# Minibinder design against a DUF411 domain-containing protein

The target is a DUF411 domain-containing protein from Hyphomicrobiales.

Target sequence: MILSRRTTLLLPLLLFMNRTAEAGARRLEVMSTNGCGCCVAWVKHLEAEGYTATVTNLPMADLVLKKMAAGLRPELYSCHTAMIDGYVIEGHVPVRDINQLLRDRPDAIGLTVPGMPTGSPGMGEPDPSNPYEVLLVRRDGTTDVFSRQPQAG

Starting binder: GKFEPKFFKNLSDDDLERIAQIYFDQRFQEFYSKYPGLSKKEIRRWFKKYYRDFRKEFRKAVKKYLNQ

Computed backbone of the complex, before any changes:
Amino acid sequence: MILSRRTTLLLPLLLFMNRTAEAGARRLEVMSTNGCGCCVAWVKHLEAEGYTATVTNLPMADLVLKKMAAGLRPELYSCHTAMIDGYVIEGHVPVRDINQLLRDRPDAIGLTVPGMPTGSPGMGEPDPSNPYEVLLVRRDGTTDVFSRQPQAG
Amino acid sequence: GKFEPKFFKNLSDDDLERIAQIYFDQRFQEFYSKYPGLSKKEIRRWFKKYYRDFRKEFRKAVKKYLNQ
Repeated sequence: MILSRRTTLLLPLLLFMNRTAEAGARRLEVMSTNGCGCCVAWVKHLEAEGYTATVTNLPMADLVLKKMAAGLRPELYSCHTAMIDGYVIEGHVPVRDINQLLRDRPDAIGLTVPGMPTGSPGMGEPDPSNPYEVLLVRRDGTTDVFSRQPQAG
Repeated sequence: GKFEPKFFKNLSDDDLERIAQIYFDQRFQEFYSKYPGLSKKEIRRWFKKYYRDFRKEFRKAVKKYLNQ
């Protein structure tokens, strides 16, 4: 009757813990300015993949102050800023990259897609003639290329 | 904290213009759906007006933040 030796019991517990961690990590707090249609469209991309989002509208200057306080340099800014599980998600970041970030959990501020590149999520359909980069933002505010977009598939 | 004032003094005019451009483009996308066909000159003229107001409002917000 002890088919569930410690390893069997640990396996169900580990799966349960992974599910709760993933459920918790799927909630975004989104800050935007009033009437930001492209960030609403971005949120819809996330919701289609199982994320939930709470959107708070702030005056533009207050939102910029929050970006600065988070350690983002002005060249990294986009129209909206989200927070998930301690990471900053700045702008129109693809869901695949958010998933990868939360899997890898690097010691970093988060990800940014500076500006509002055409073809990024919420900015129309992906278009290979309009490439853009997703950047990993390090604790000191410098960046690395996290992915090059659009990706095939 | 005491170092917040230095934090805002390091923003260049180019930084402020870049930030203003982001929020102008956000608003322009709304207007573009209503007013397609604006020329590049018209867009630049609208941006210059927007940027003057942006600078005033941003300075007000910084002052409010520093007085907390």

All structures and effects here are computed predictions, not measurements.

## Contacts from Thr33 to Met123 of the target

Step 1. Assuming the binder acquires tyrosine in place of Phe7 and histidine in place of Phe54, the complex is predicted to be far less stable. Phe7 only grazes the target's Met68, while Phe54, on the binder's third helix, rests against its Met60. The variant has no reliable pose. Histidine is a more polar partner for methionine, which may matter, but the swaps cannot be separated.

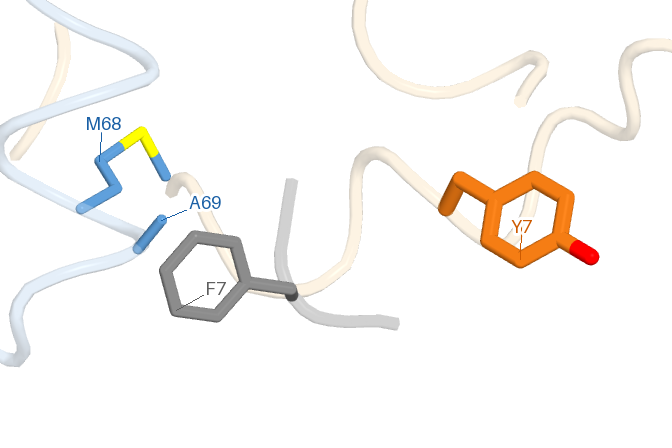
Tyrosine in place of Phe7, overlaid near target Met68 and Ala69, with the old side chain gray, the new one orange and target residues blue. Dashes in these pictures mark polar contacts in a single prediction; the text goes by what most predictions agree on, which may be fewer bonds.

Step 2. What is modeled here is isoleucine in place of Asp15, valine in place of Ile22 and glutamate in place of Gln26, and the set appears to impair binding severely. All lie on the binder's second helix. Asp15 meets the target's Pro74, Ile22 covers Tyr77, Ser78 and Cys79, and Gln26 hydrogen-bonds to Thr33 beside Cys36 and Met116. No dependable pose emerges, perhaps because valine has less reach and glutamate brings charge to an uncharged patch.

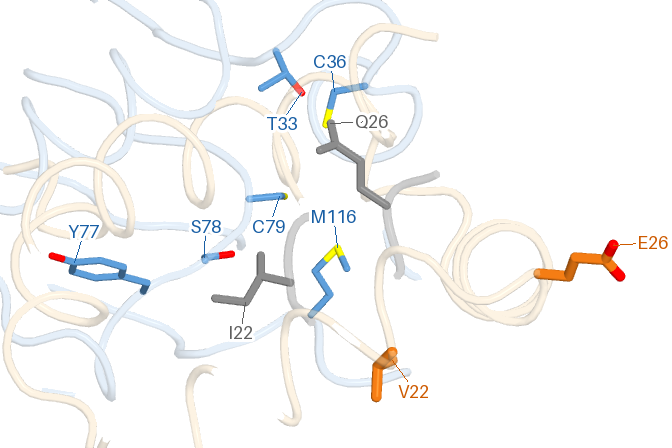
Glutamate in place of Gln26 and valine in place of Ile22, overlaid near target Thr33, Tyr77, Cys79 and Met116.

Step 3. Relative to the incumbent, a binder with threonine in place of Arg18, histidine in place of Gln26 and tyrosine in place of Gln29 probably binds much worse. Arg18 lies against the target's Glu75, and Gln29 just brushes Met123. The variant's placement is uncertain. Losing a long, positive side chain beside a glutamate could contribute, as could disturbing Gln26's bond to Thr33.

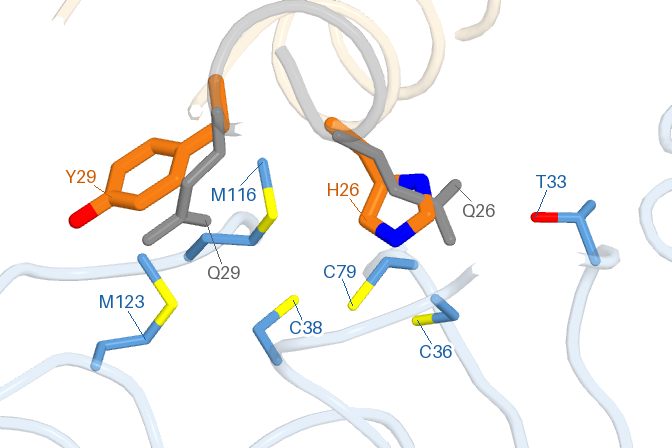
Histidine in place of Gln26 and tyrosine in place of Gln29, near target Thr33, Met116 and Met123.

## The target's Met60 helix and the stretch from Pro74 to Cys79

Step 4. On this prediction, lysine in place of Arg18, leucine in place of Ile19 and tyrosine in place of Phe58 would make binding weaker. In the incumbent, Ile19 sits among the target's Val64, Pro74 and Tyr77, and Phe58, on the third helix, covers Ala61 and Val64. Each swap is conservative, yet the variant cannot be placed with confidence. These nonpolar surfaces may be sensitive to a shifted branch or an added hydroxyl.

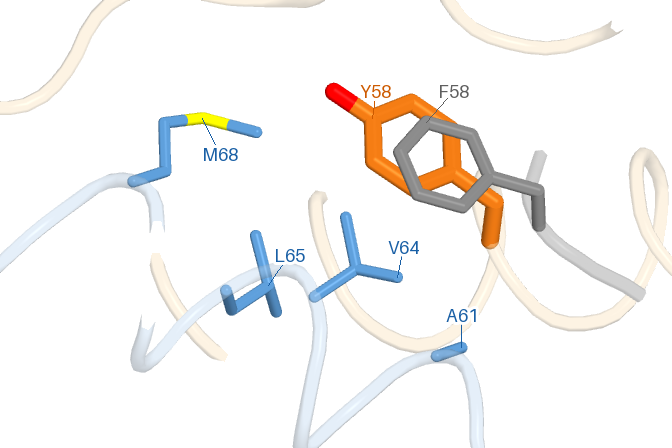
Tyrosine in place of Phe58, near target Ala61, Val64, Leu65 and Met68.

Step 5. With phenylalanine in place of Leu11, tyrosine in place of Ile19 and valine in place of Ile22, predicted binding falls sharply. Leu11, in the loop before the binder's second helix, touches the target's Met68 and Pro74, and Ile19 shares Pro74. New rings at both positions might crowd this spot, though without a trustworthy pose that remains a guess.

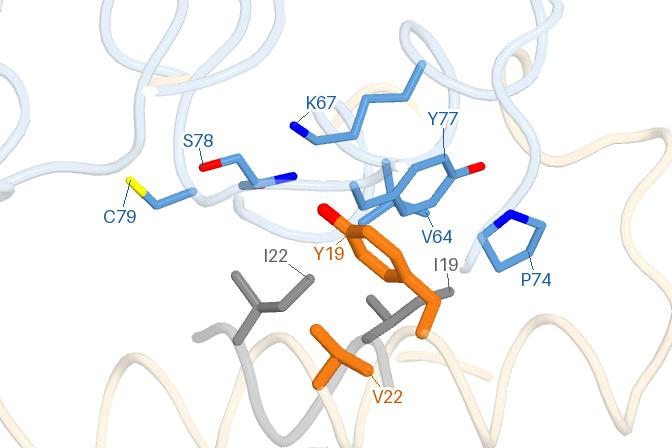
Valine in place of Ile22 and tyrosine in place of Ile19, overlaid near target Val64, Pro74 and Tyr77.

Step 6. Assuming the binder acquires glutamate in place of Tyr23 and serine in place of Phe58, the modeled complex will be much less stable. Tyr23 nestles among the target's Thr33, Met60, Leu63, Val64 and Cys79 and hydrogen-bonds to the Cys79 backbone. No clear pose is found. Both swaps replace a ring with a smaller polar group, which plausibly leaves the hydrophobic face around Val64 poorly covered.

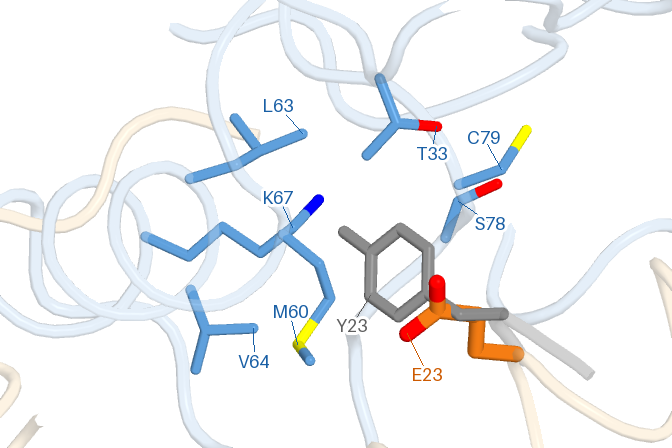
Glutamate in place of Tyr23, overlaid near target Met60, Leu63, Val64 and Cys79.

## The binder's N-terminal segment and flanking positions

Step 7. The model now has proline in place of Lys2 and lysine in place of Glu30, and the pair appears to enhance binding. Neither position keeps steady contact with the target, before or after. Elsewhere, Arg18 leaves the target's Glu75 and Gln26 loses its hydrogen bond to Thr33, so the contacts do not explain the gain. Proline might stiffen the binder's opening loop. Both swaps carry forward in the new incumbent.

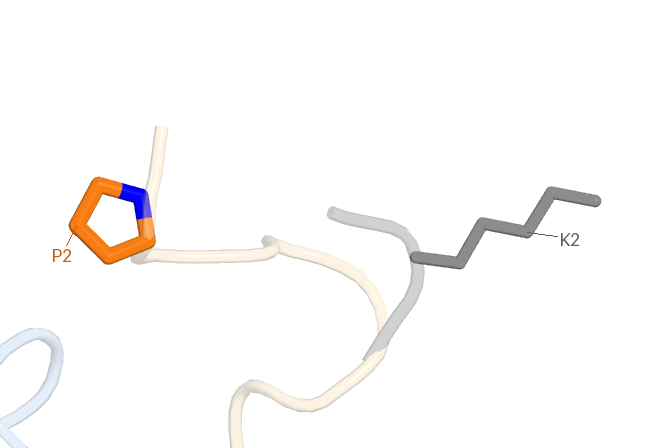
Proline in place of Lys2, overlaid, with no target residue close enough to draw.

Step 8. Relative to the new incumbent, a binder with tyrosine in place of Phe3, valine in place of Phe8 and arginine in place of Phe54 probably binds far worse. Phe3 leans on the target's Ala69, Phe8 on the first helix meets Met68, and Phe54 spans Met60 and Val64. The pose becomes unreliable. Shrinking one ring and replacing another with a charge would be expected to erode nonpolar contact along the target's helix.

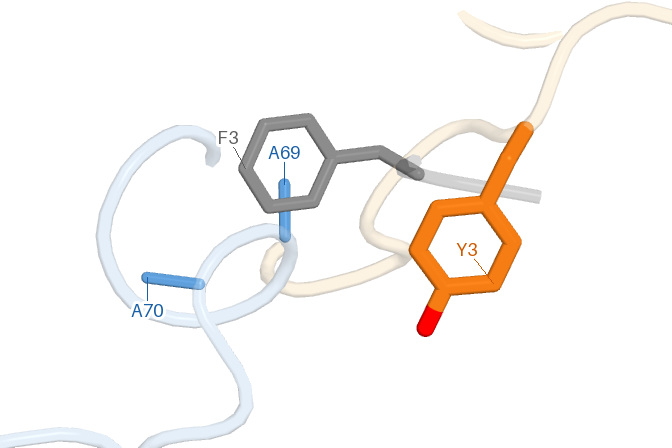
Tyrosine in place of Phe3, overlaid near target Ala69 and Ala70.

Step 9. On this prediction, alanine in place of Leu11 and leucine in place of Phe54 would make binding much weaker. Both positions stay hydrophobic, but the model no longer settles on a pose. Alanine is probably too short to bridge the target's Met68 and Pro74, and leucine offers Met60 and Val64 less surface than a ring. Either could be responsible.

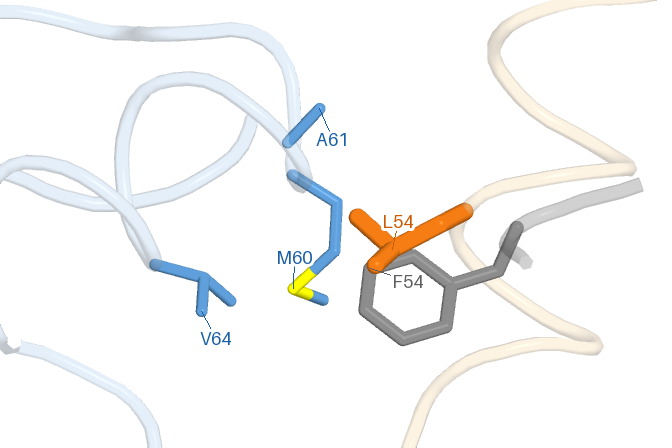
Leucine in place of Phe54, near target Met60, Ala61 and Val64.

Step 10. With tyrosine in place of Phe3 and lysine in place of Asn10, computed binding falls. The tyrosine keeps the contact with the target's Ala69. Lys10 gives up the asparagine's faint touch on Met68, and the binder's Phe58 also loses Met68, so thinner cover of that methionine may be the cause. Since a pose survives here, Tyr3 alone is unlikely to explain its loss in step 8.

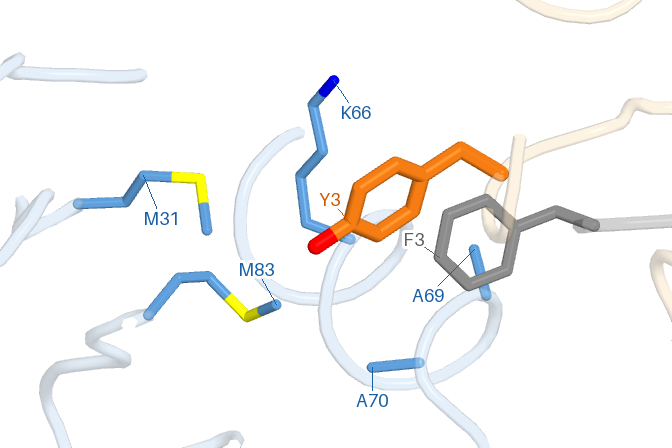
Tyrosine in place of Phe3, near target Lys66, Ala69 and Ala70.

## The binder's second helix and the target surface around Cys79

Step 11. Assuming the binder acquires glutamate in place of Asp15, phenylalanine in place of Tyr23 and glutamate in place of Gln26, the complex is expected to be far less stable. Asp15 touches the target's Pro74, Tyr23 bonds to the Cys79 backbone, and Gln26 now lies against Cys36, Cys38 and Met116. The variant has no credible pose. As in step 2, a negative charge amid these sulfur-containing side chains is a suspect, though it comes with other swaps both times.

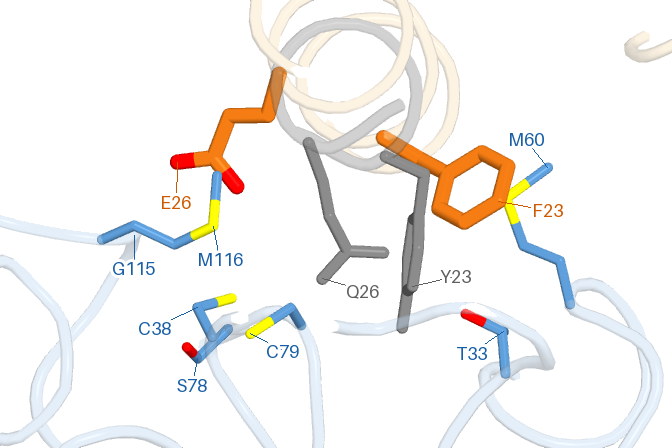
Phenylalanine in place of Tyr23 and glutamate in place of Gln26, overlaid near target Cys38, Met60, Cys79 and Met116.

Step 12. What is modeled in this case is isoleucine in place of Leu11 and phenylalanine in place of Tyr23, which together appear to leave binding about unchanged. Ile11 still reaches the target's Met68 and Pro74. Phe23 retains the tyrosine's contacts with Thr33, Met60, Leu63 and Cys79 but cannot make its hydrogen bond. This suggests that the ring matters more than the hydroxyl, and points to the glutamates in step 11. The incumbent stays.

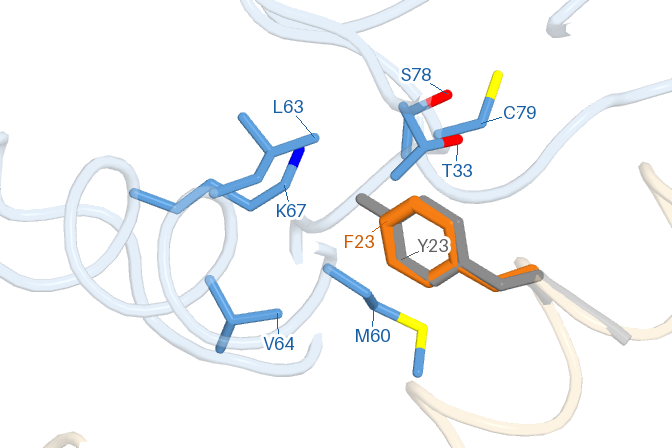
Phenylalanine in place of Tyr23, near target Thr33, Met60, Leu63 and Cys79.

Step 13. Relative to the incumbent, a binder with isoleucine in place of Tyr23, arginine in place of Tyr50 and histidine in place of Phe58 probably binds much worse. Tyr50, on the third helix, rests on the target's Met60, and Phe58 stretches over Ala61, Val64, Leu65 and Met68. No convincing pose remains. Isoleucine lacks the flat face of Tyr23, and the other swaps bring charge or polarity to a greasy surface, so each may contribute.

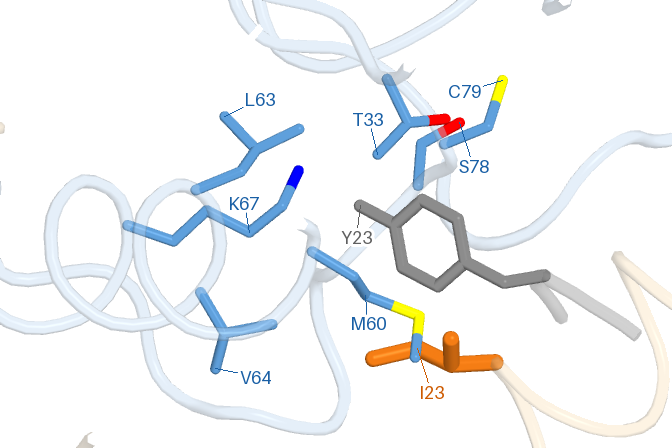
Isoleucine in place of Tyr23, overlaid near target Met60, Leu63, Val64 and Cys79.

Step 14. On this prediction, proline in place of Phe3, phenylalanine in place of Tyr23 and methionine in place of Gln26 would make binding much stronger. The binder shifts on the target. Pro3 keeps the target's Ala69 and adds Met68. Phe23, with no hydroxyl tying it to Cys79, lies against Met60, Val64 and Lys67. Met26 leaves Cys36 and Cys38 for Ser78, Cys79, Gly115 and Met116, where a flexible, nonpolar chain plausibly fits better than an amide.

The binder's Ile19 and Ile22 gain the target's Pro74 as Leu11 and Asp15 release it, Ile22 leaves Cys79, and Phe54 gains Ala61. Phe23 brought no gain in step 12, so the benefit may come from Pro3, Met26 or the combination. All three swaps enter the new incumbent.

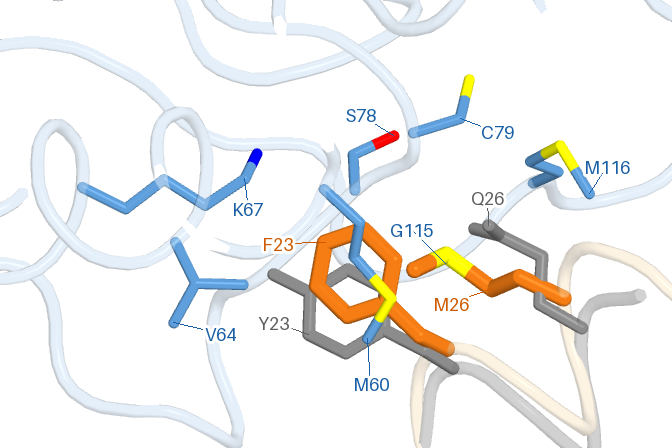
Phenylalanine in place of Tyr23 and methionine in place of Gln26, overlaid near target Met60, Val64, Cys79 and Met116.

## The target's Pro74 and Glu75

Step 15. With valine in place of Ile22 and arginine in place of Lys34, predicted binding drops steeply. Ile22 sits against the target's Pro74, whereas valine only skims Pro74 and Tyr77, and the binder's Ile19 also loses Tyr77. Position 34 has no lasting target contact with either residue. The shorter side chain at 22 is therefore the likelier cause, consistent with steps 2 and 5.

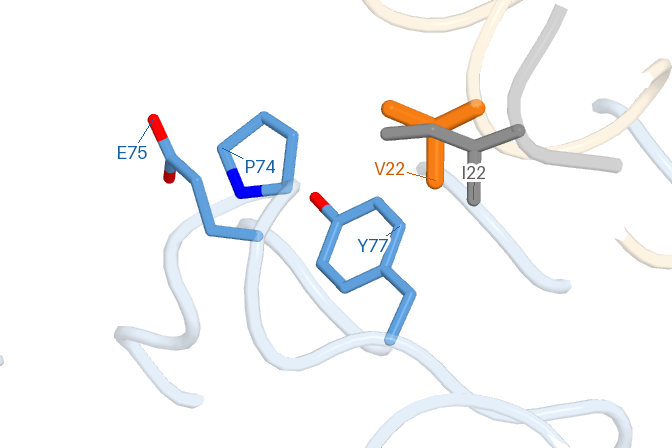
Valine in place of Ile22, near target Pro74, Glu75 and Tyr77.

Step 16. Assuming the binder acquires leucine in place of Arg18, glutamate in place of Arg27 and threonine in place of its own Ala61, the modeled complex will be less stable. Arg18 touches the target's Pro74 and forms a salt bridge with Glu75. Leucine reaches both but cannot pair with the charge. Glu27 drops the arginine's light contact with Thr33 and Asn34, and Thr61 meets the target's Ala61 where alanine grazed Asp62 and Leu65.

The binder's Leu11 and Asp15 regain Pro74, and Ile22 trades it for Tyr77, while Pro3 loses Met68 and Phe23 loses Lys67. The missing salt bridge is a plausible cause, though the rearrangement may also count.

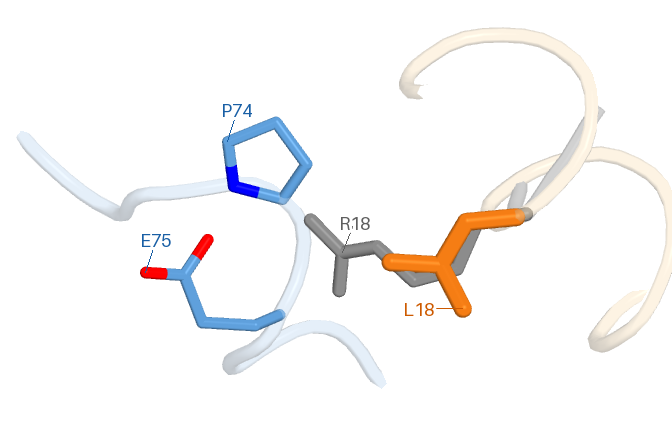
Leucine in place of Arg18, overlaid near target Pro74 and Glu75.

## The interface as a whole

The best design comes from step 14 and carries Pro2, Pro3, Phe23, Met26 and Lys30. It is predicted to bind far better than the starting binder, with a confidently modeled interface.

Best design: GPPEPKFFKNLSDDDLERIAQIFFDMRFQKFYSKYPGLSKKEIRRWFKKYYRDFRKEFRKAVKKYLNQ

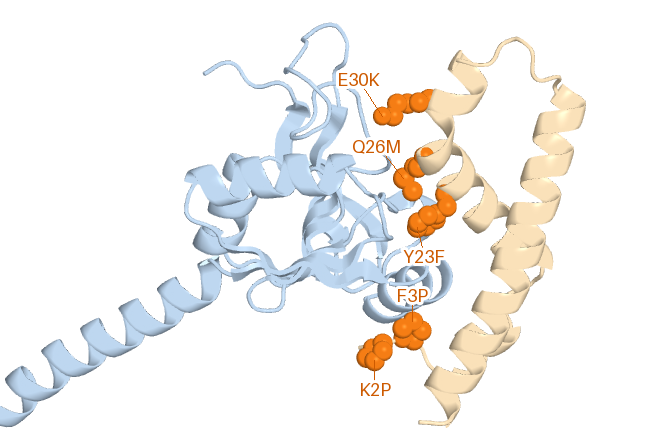
The whole final complex, with the target pale blue, the binder pale orange and side chains that differ from the start as orange spheres.

The predictions favor broad hydrophobic cover of the target's helix from Met60 to Ala69. The binder supplies this with aromatic rings at 8, 23, 50, 54, 58 and 65, supported by Pro3 and Leu11. Position 23 appears to need its ring but not a hydroxyl, and position 11 seems to accept leucine or isoleucine.

Around the target's Pro74 and Tyr77, the predictions favor isoleucine at binder positions 19 and 22, with arginine at 18 to pair with Glu75. At 26, the best design offers methionine to the target's Cys79 and Met116.

The swaps to avoid, on these predictions, are smaller, polar or charged replacements for the rings at 8, 23, 50, 54 and 58, valine at 22, and glutamate at 26. Every variant combines several swaps, so these preferences for single positions remain inferences.